Target, a redoxin domain-containing protein from Flavobacteriia: MQPTKLDKQLFLELIHDFENLRQWVYKGNKPAIIHFTAEWCAPCNEMRERLQKLAVEYNGAVEFYEVNVDEEEELAIEFGIVNIPSVLFIPEHGEPMMQPGPVAEQVLKGVIDKVLLELFRSAG

Starting minibinder, 67 residues: GIFDKEKYLIIIPKDLDEEDQEFFFELLKKLNPESRKEAYEAYERYKKTGDKKEFIKSLKEILKKLQ

Backbone model:
Amino acid sequence: MQPTKLDKQLFLELIHDFENLRQWVYKGNKPAIIHFTAEWCAPCNEMRERLQKLAVEYNGAVEFYEVNVDEEEELAIEFGIVNIPSVLFIPEHGEPMMQPGPVAEQVLKGVIDKVLLELFRSAG
Amino acid sequence: GIFDKEKYLIIIPKDLDEEDQEFFFELLKKLNPESRKEAYEAYERYKKTGDKKEFIKSLKEILKKLQ
Repeated sequence: MQPTKLDKQLFLELIHDFENLRQWVYKGNKPAIIHFTAEWCAPCNEMRERLQKLAVEYNGAVEFYEVNVDEEEELAIEFGIVNIPSVLFIPEHGEPMMQPGPVAEQVLKGVIDKVLLELFRSAG
Repeated sequence: GIFDKEKYLIIIPKDLDEEDQEFFFELLKKLNPESRKEAYEAYERYKKTGDKKEFIKSLKEILKKLQ
């Protein structure tokens, strides 16, 4: 299962409209993870494999996305990406959390289980 | 850009043993805007010093205040 590749337009439509909103307002209806990556990034290959495995394991409970920072420079700038891989954890409600650097699979599962899914609120 | 590192950046310390990972997940669940800023400042010090023990101690102190 491959993550959905985001360009700027799709990001504005699915995630957050930073052109019209000054504060974070997530547009999705379930938690998400965005992997910021590039073709030249060897550690990103392992991160991609971990995230693909988790996408299957969680069976649609969490949306998985990927942004190529060479193709989407404005998104990388908007999120202050200085290292790749970087991982943005998006709860359904509340503020996102950016983790620079690779993340071990056990830690990814911990964040998903204990932070993203446990912070999930009833629709408000 | 719209991303405020002090507000949104969260750093998972590398090579945490299982007990320290559990405290960290508990911290993430309880963070608010002020404590996110404190955690970011602790990370900035850790980037400069390399002192992982001080970083972890700072995060544990933040969690203590949130409980």

The site ran from the target's E78 and F79, across the stretch from E95 to P100, to a helix bearing V107, G110, V111, K114 and V115. The binder laid its N-terminal loop along the first two regions and its first helix against the third. All structures and binding outcomes here came from computer prediction, and none was measured experimentally.

The first candidate was G1→Y + R36→L. Binder G1 had grazed target E78, and R36, in the second helix, had hydrogen-bonded to the backbone of target P96. Predicted binding was greatly reduced, and both mutations were dropped. The complex could not be placed with confidence. Leucine cannot supply arginine's hydrogen bond, which may have mattered, but the two changes were not separated.

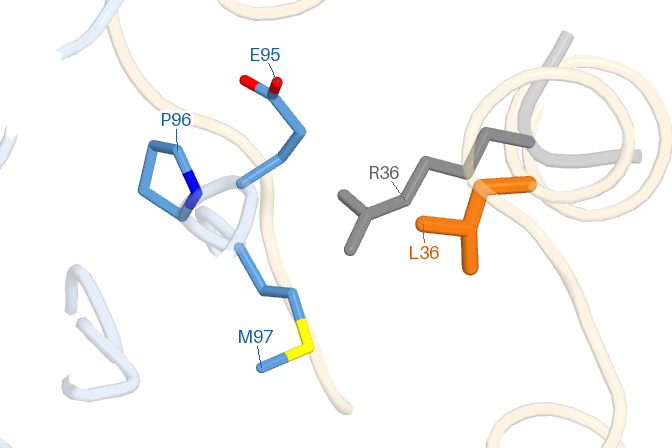
R36→L near target E95, P96 and M97, with the variant laid onto the earlier pose; the old side chain is gray, the new one orange and target residues blue. In every panel, a dashed line is a polar contact in that particular model; the text goes by what most predictions agree on, which may be fewer bonds.

E22→V, in the binder's first helix, removed a salt bridge to target K114. Predicted binding improved, and this candidate became the current lead. The valine rested against target V107 and G110. Glycine leaves a shallow hollow on a helix surface, which a compact nonpolar side chain probably suited better than a charged one. Elsewhere, binder K7 gained a salt bridge to target E95, K14 a hydrogen bond to the target P102 backbone, and E18 a contact with target V107, while a few earlier contacts lapsed.

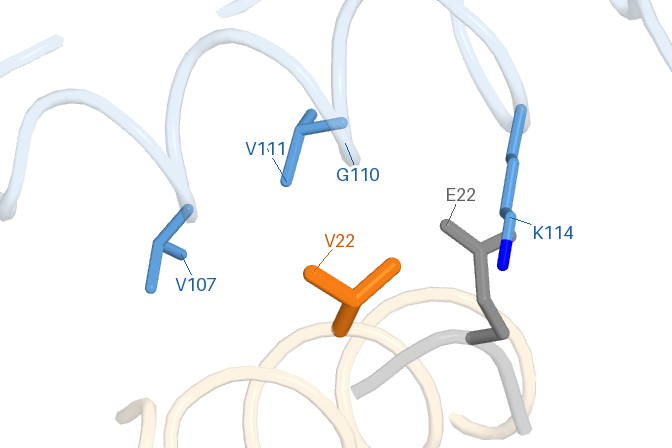
E22→V with target V107, G110, V111 and K114, the old binder laid onto the new pose.

Q21→E put a charge on the neighboring binder position, where glutamine had leaned on target V107. The candidate scored far below the current lead. The glutamate only brushed target Q106 and V107, and the new contacts of binder K7, K14 and E18 disappeared. A carboxylate is costly to bury against valine, which may have pushed the binder back toward its earlier arrangement.

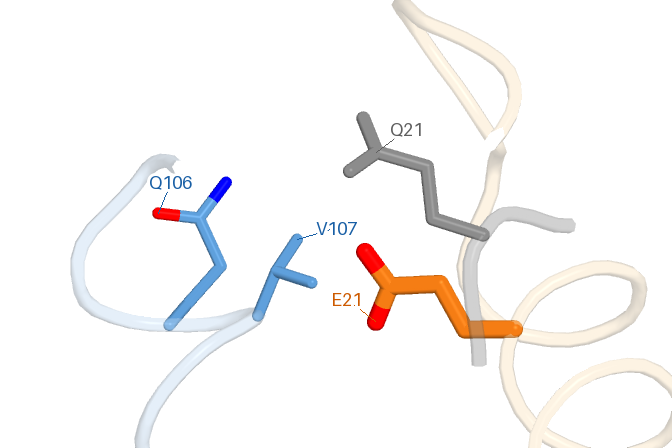
Q21→E beside target Q106 and V107, the old binder laid onto the new pose.

Next came F25→W, at a first-helix residue nestled among target F89, M97, V111 and V115. Predicted binding was reduced. Tryptophan kept the first three partners but traded V115 for Q99, suggesting that the larger ring fitted this hydrophobic pocket less well.

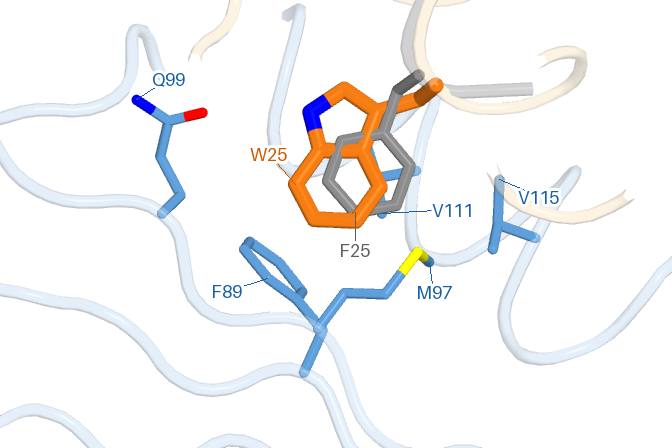
F25→W among target F89, M97, Q99, V111 and V115.

F3→I changed a binder loop residue that lay against target F79 and shared a backbone hydrogen bond with target E78. It scored below the current lead. Isoleucine touched target W24 and F79, but the backbone bond was gone, as were the polar links from binder K7 and K14. The flat aromatic ring may have seated the loop better than a branched side chain could.

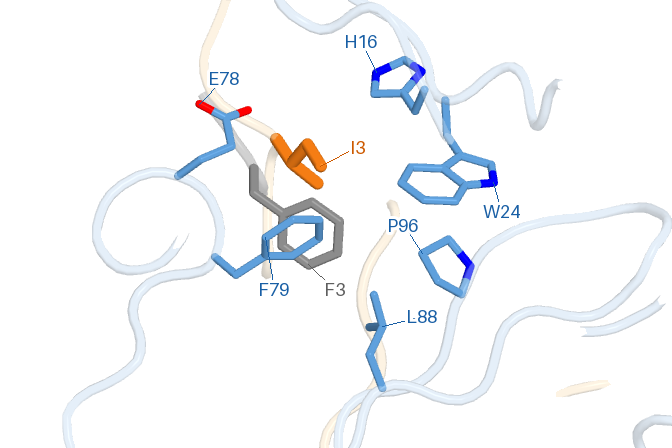
F3→I with target H16, W24, E78, F79, L88 and P96.

In the same loop, K5→P replaced a lysine that just reached target G80. Predicted binding was essentially unchanged, so the current lead stayed. Proline made no lasting contact. Binder I2 picked up target H16, W24 and F79 while K7 lost its salt bridge, and these shifts may have offset each other.

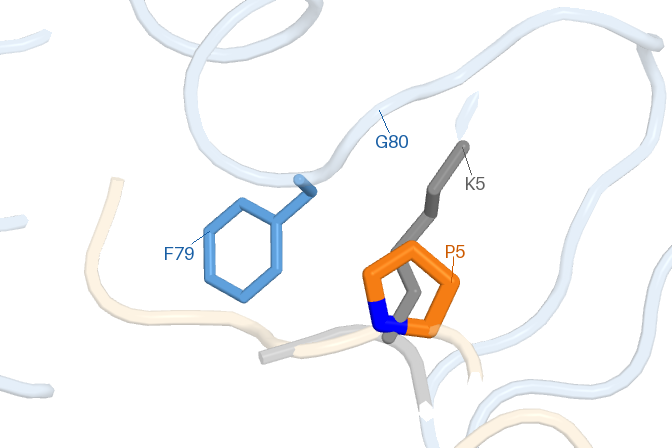
K5→P near target F79 and G80.

Y8→N + K29→A altered both the loop and the first helix. Binder Y8 had lain across target E95 and P96, with its backbone bonded to target M98, and K29 had touched target M97 and V115. The pair scored above the current lead and replaced it. N8 kept the M98 bond and added a hydrogen bond to the P96 backbone, while A29 retained only V115. A short amide suits an exposed backbone edge, and alanine favors helices while removing a charge from a nonpolar patch. Either could have accounted for the gain.

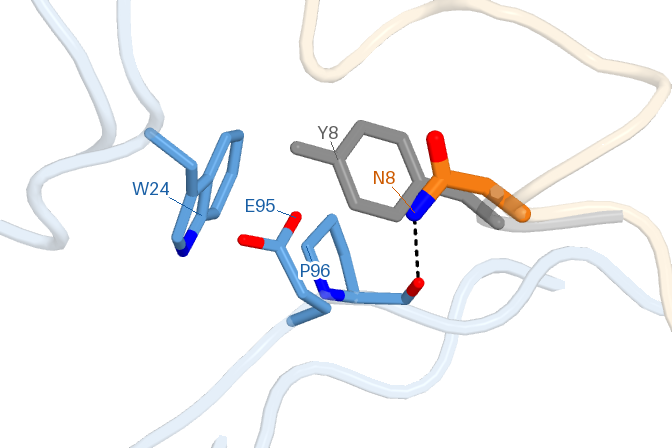
Y8→N with target W24, E95 and P96.

The following candidate was G1→Y + I12→Q. Binder G1 had no stable partner, whereas I12, in the loop, rested on target Q99 and bonded to it through the backbone. Predicted binding stayed about level, and the pair was not kept. The pose shifted: Y1 hydrogen-bonded to target K8 and E74 and met target F18 and E19, while Q12 took up a backbone bond with target M98. Binder N8 lost both its hydrogen bonds, so the new contacts seemed to replace old ones without adding to them.

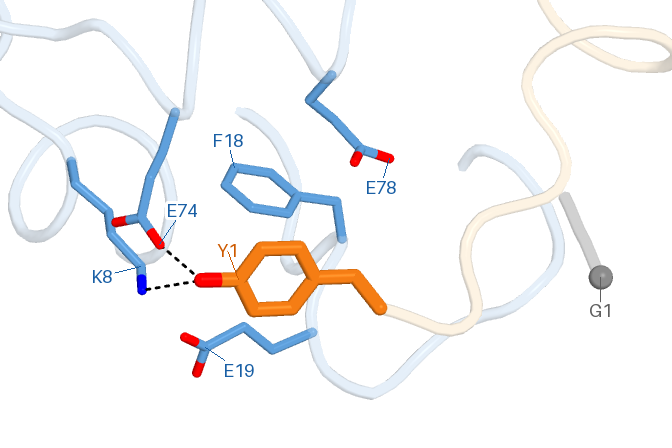
G1→Y with target K8, F18, E19, E74 and E78, the old binder laid onto the new pose.

I11→T + E26→L + A29→H came next. Binder I11, in the loop, had covered target P100. On the first helix, E26 had lain against target K114 and V115, and A29 against V115. Together the mutations reduced predicted binding. T11 only skimmed Q99 and P100, L26 kept V115 but lost K114, and H29 touched M97 as well as V115. Thinner nonpolar cover on P100 was one plausible cause among the three.

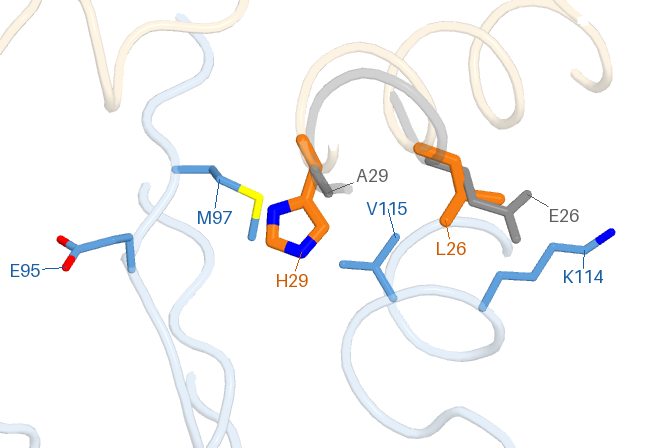
E26→L + A29→H with target E95, M97, K114 and V115.

E26→A, made alone, trimmed the binder side chain that met target K114 and V115. The candidate scored about even with the current lead and was set aside. Alanine scarcely reached V115, so the glutamate's contacts apparently contributed little, or alanine's helix preference made up for them.

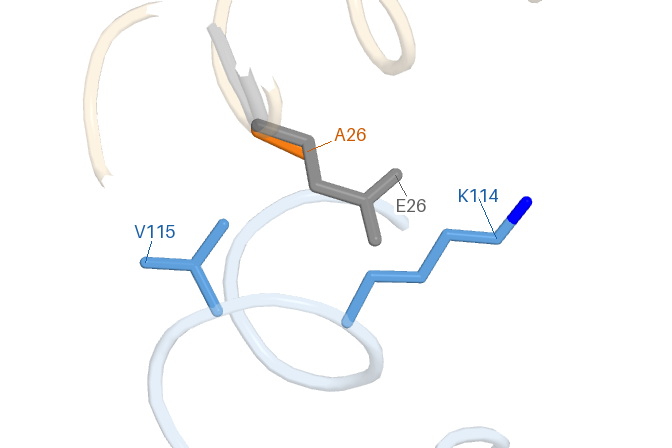
E26→A beside target K114 and V115.

In L9→E + F23→Y + L66→I, only the loop residue L9 had touched the target, at M98 and P100. Binder F23 and L66, in the first and third helices, had no persistent contact. Predicted binding improved, and all three mutations entered the current lead. E9 kept P100 but lost M98, and Y23 and I66 stayed off the interface. In this design, binder A29 met target F120 and K30 met target L119. The mutated residues' own contacts did not explain the gain, and none could be credited individually.

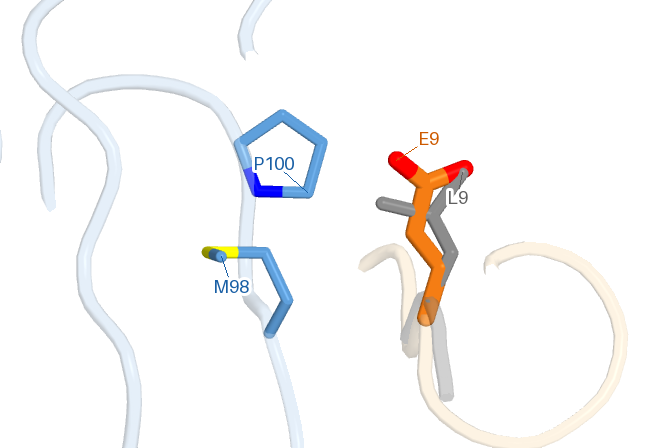
L9→E next to target M98 and P100.

G1→N + I11→G changed the binder's first residue, then faintly touching target R22, and removed the side chain covering target P100. This candidate scored below the current lead. N1 grazed target I77 and E78, and G11 left P100 and hardly reached Q99. Lost nonpolar contact and a floppier loop were likely causes, though N1 may have shared the cost.

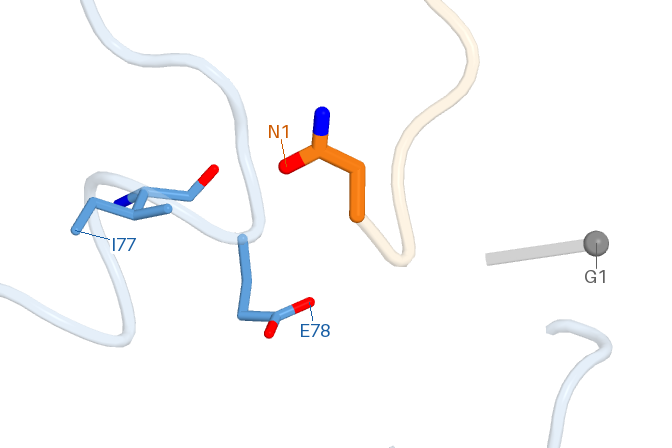
G1→N near target I77 and E78, the old binder laid onto the new pose.

Another candidate combined I2→F + I11→G + Y40→K. Binder I2 had rested on target E78 and I11 on target P100, while Y40, in the second helix, had no regular partner. Predicted binding was reduced. F2 spread over target H16, F18, W24, E78 and F79 and made a backbone bond with target R22. G11 bonded to target Q99 through its backbone, and K40 stayed clear. However, P100 lost its contact with position 11, and the binder let go of target L119 and F120, losses that may have outweighed the broader footprint of F2.

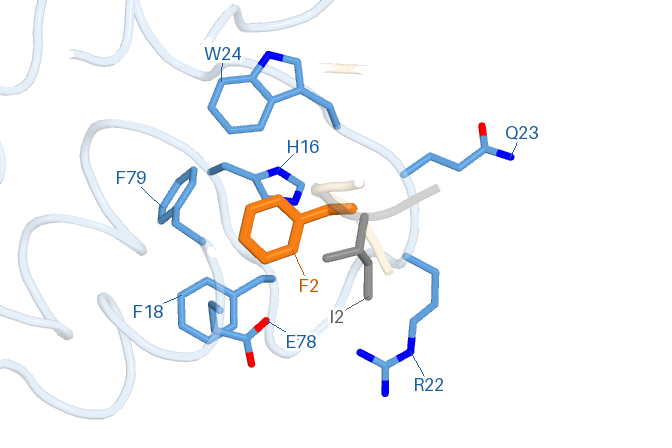
I2→F with target H16, F18, R22, Q23, W24, E78 and F79.

E26→V returned to the binder position lying against target K114 and V115. It scored below the current lead. Valine kept both partners, but binder A29 and K30 lost target F120 and L119. Since alanine had been tolerated here in an earlier lead, the missing charge was an unlikely sole cause. Valine's branching, which is unfavorable in helices, may have disturbed the next turn.

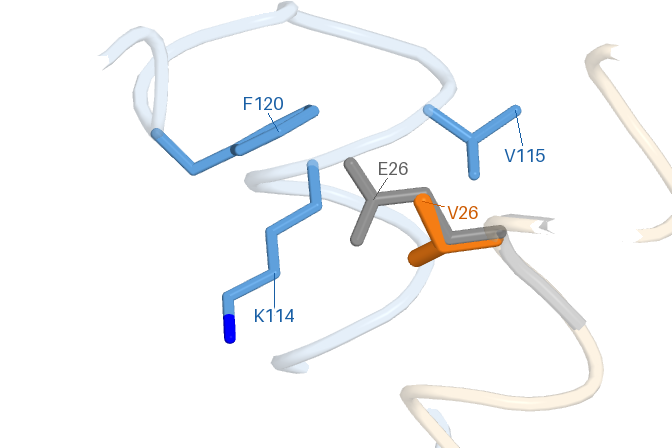
E26→V with target K114, V115 and F120.

Y43→K replaced a residue in the binder's second helix that made no sustained contact with the target. Predicted binding was reduced. The lysine made none either, yet the contacts with target L119 and F120 were lost. The effect was presumably indirect, perhaps through the way the binder's helices supported each other.

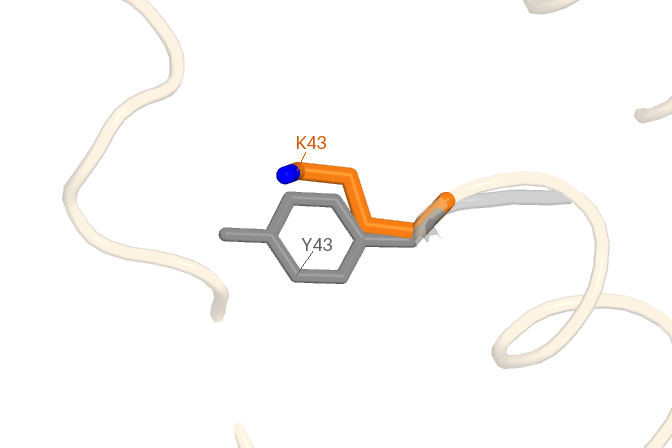
Y43→K, with no target residue close enough to be drawn.

V22→W enlarged the binder side chain resting on target V107 and G110. The candidate scored far below the current lead. Tryptophan kept both contacts and added target K114, while binder A29 lost target F120. The shallow surface at G110 probably lacked room for so large a ring, which may have levered the helices apart.

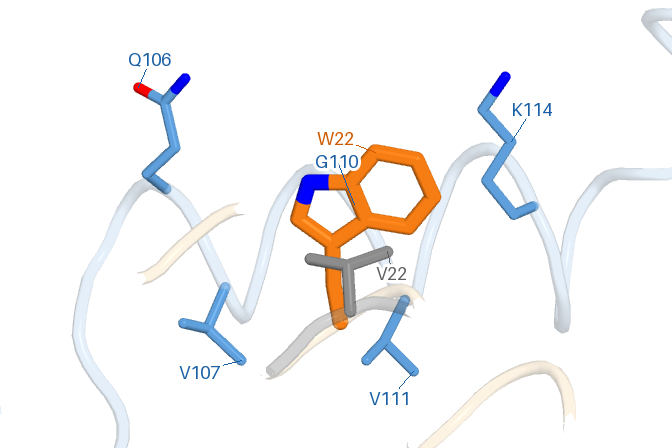
V22→W with target Q106, V107, G110, V111 and K114.

The best design overall carried Y8→N + L9→E + E22→V + F23→Y + K29→A + L66→I. It scored far above the start in predicted binding, and its interface was modelled with confidence.

Final sequence: GIFDKEKNEIIIPKDLDEEDQVYFFELLAKLNPESRKEAYEAYERYKKTGDKKEFIKSLKEILKKIQ

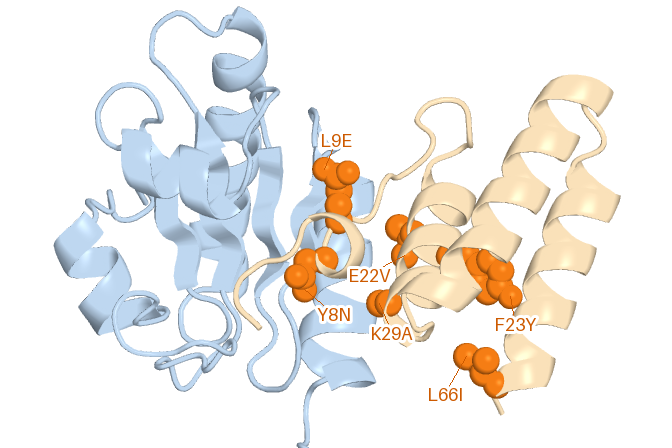
The final complex, with the target pale blue, the binder pale orange and side chains that differ from the start shown as orange spheres.

Against the target's helix, the predictions favored nonpolar side chains matched to the available space: a compact valine at binder position 22 over target V107 and G110, and phenylalanine at 25 among target F89, M97, V111 and V115. Neutral glutamine was preferred to glutamate at 21, and position 26 accepted glutamate or alanine. Binder A29 and K30 extended the interface to target F120 and L119.

Along the binder's loop, the predictions favored phenylalanine at 3 against target F79, and backbone hydrogen bonds from positions 8, 10 and 12 to target M98 and Q99. Binder K7, N8 and K14 added polar links to target E95 and the P96 and P102 backbones. Isoleucine at 11 over target P100 looked worth keeping, although it was only ever replaced alongside other mutations, as was binder R36.

The predictions disfavored tryptophan at binder positions 22 and 25, glutamate at 21, isoleucine at 3, valine at 26, and lysine at 43 despite its lack of target contact. Extra contacts at the binder's N-terminus brought no predicted gain in the candidates that scored level or lower, so a longer contact list was a poor guide on its own.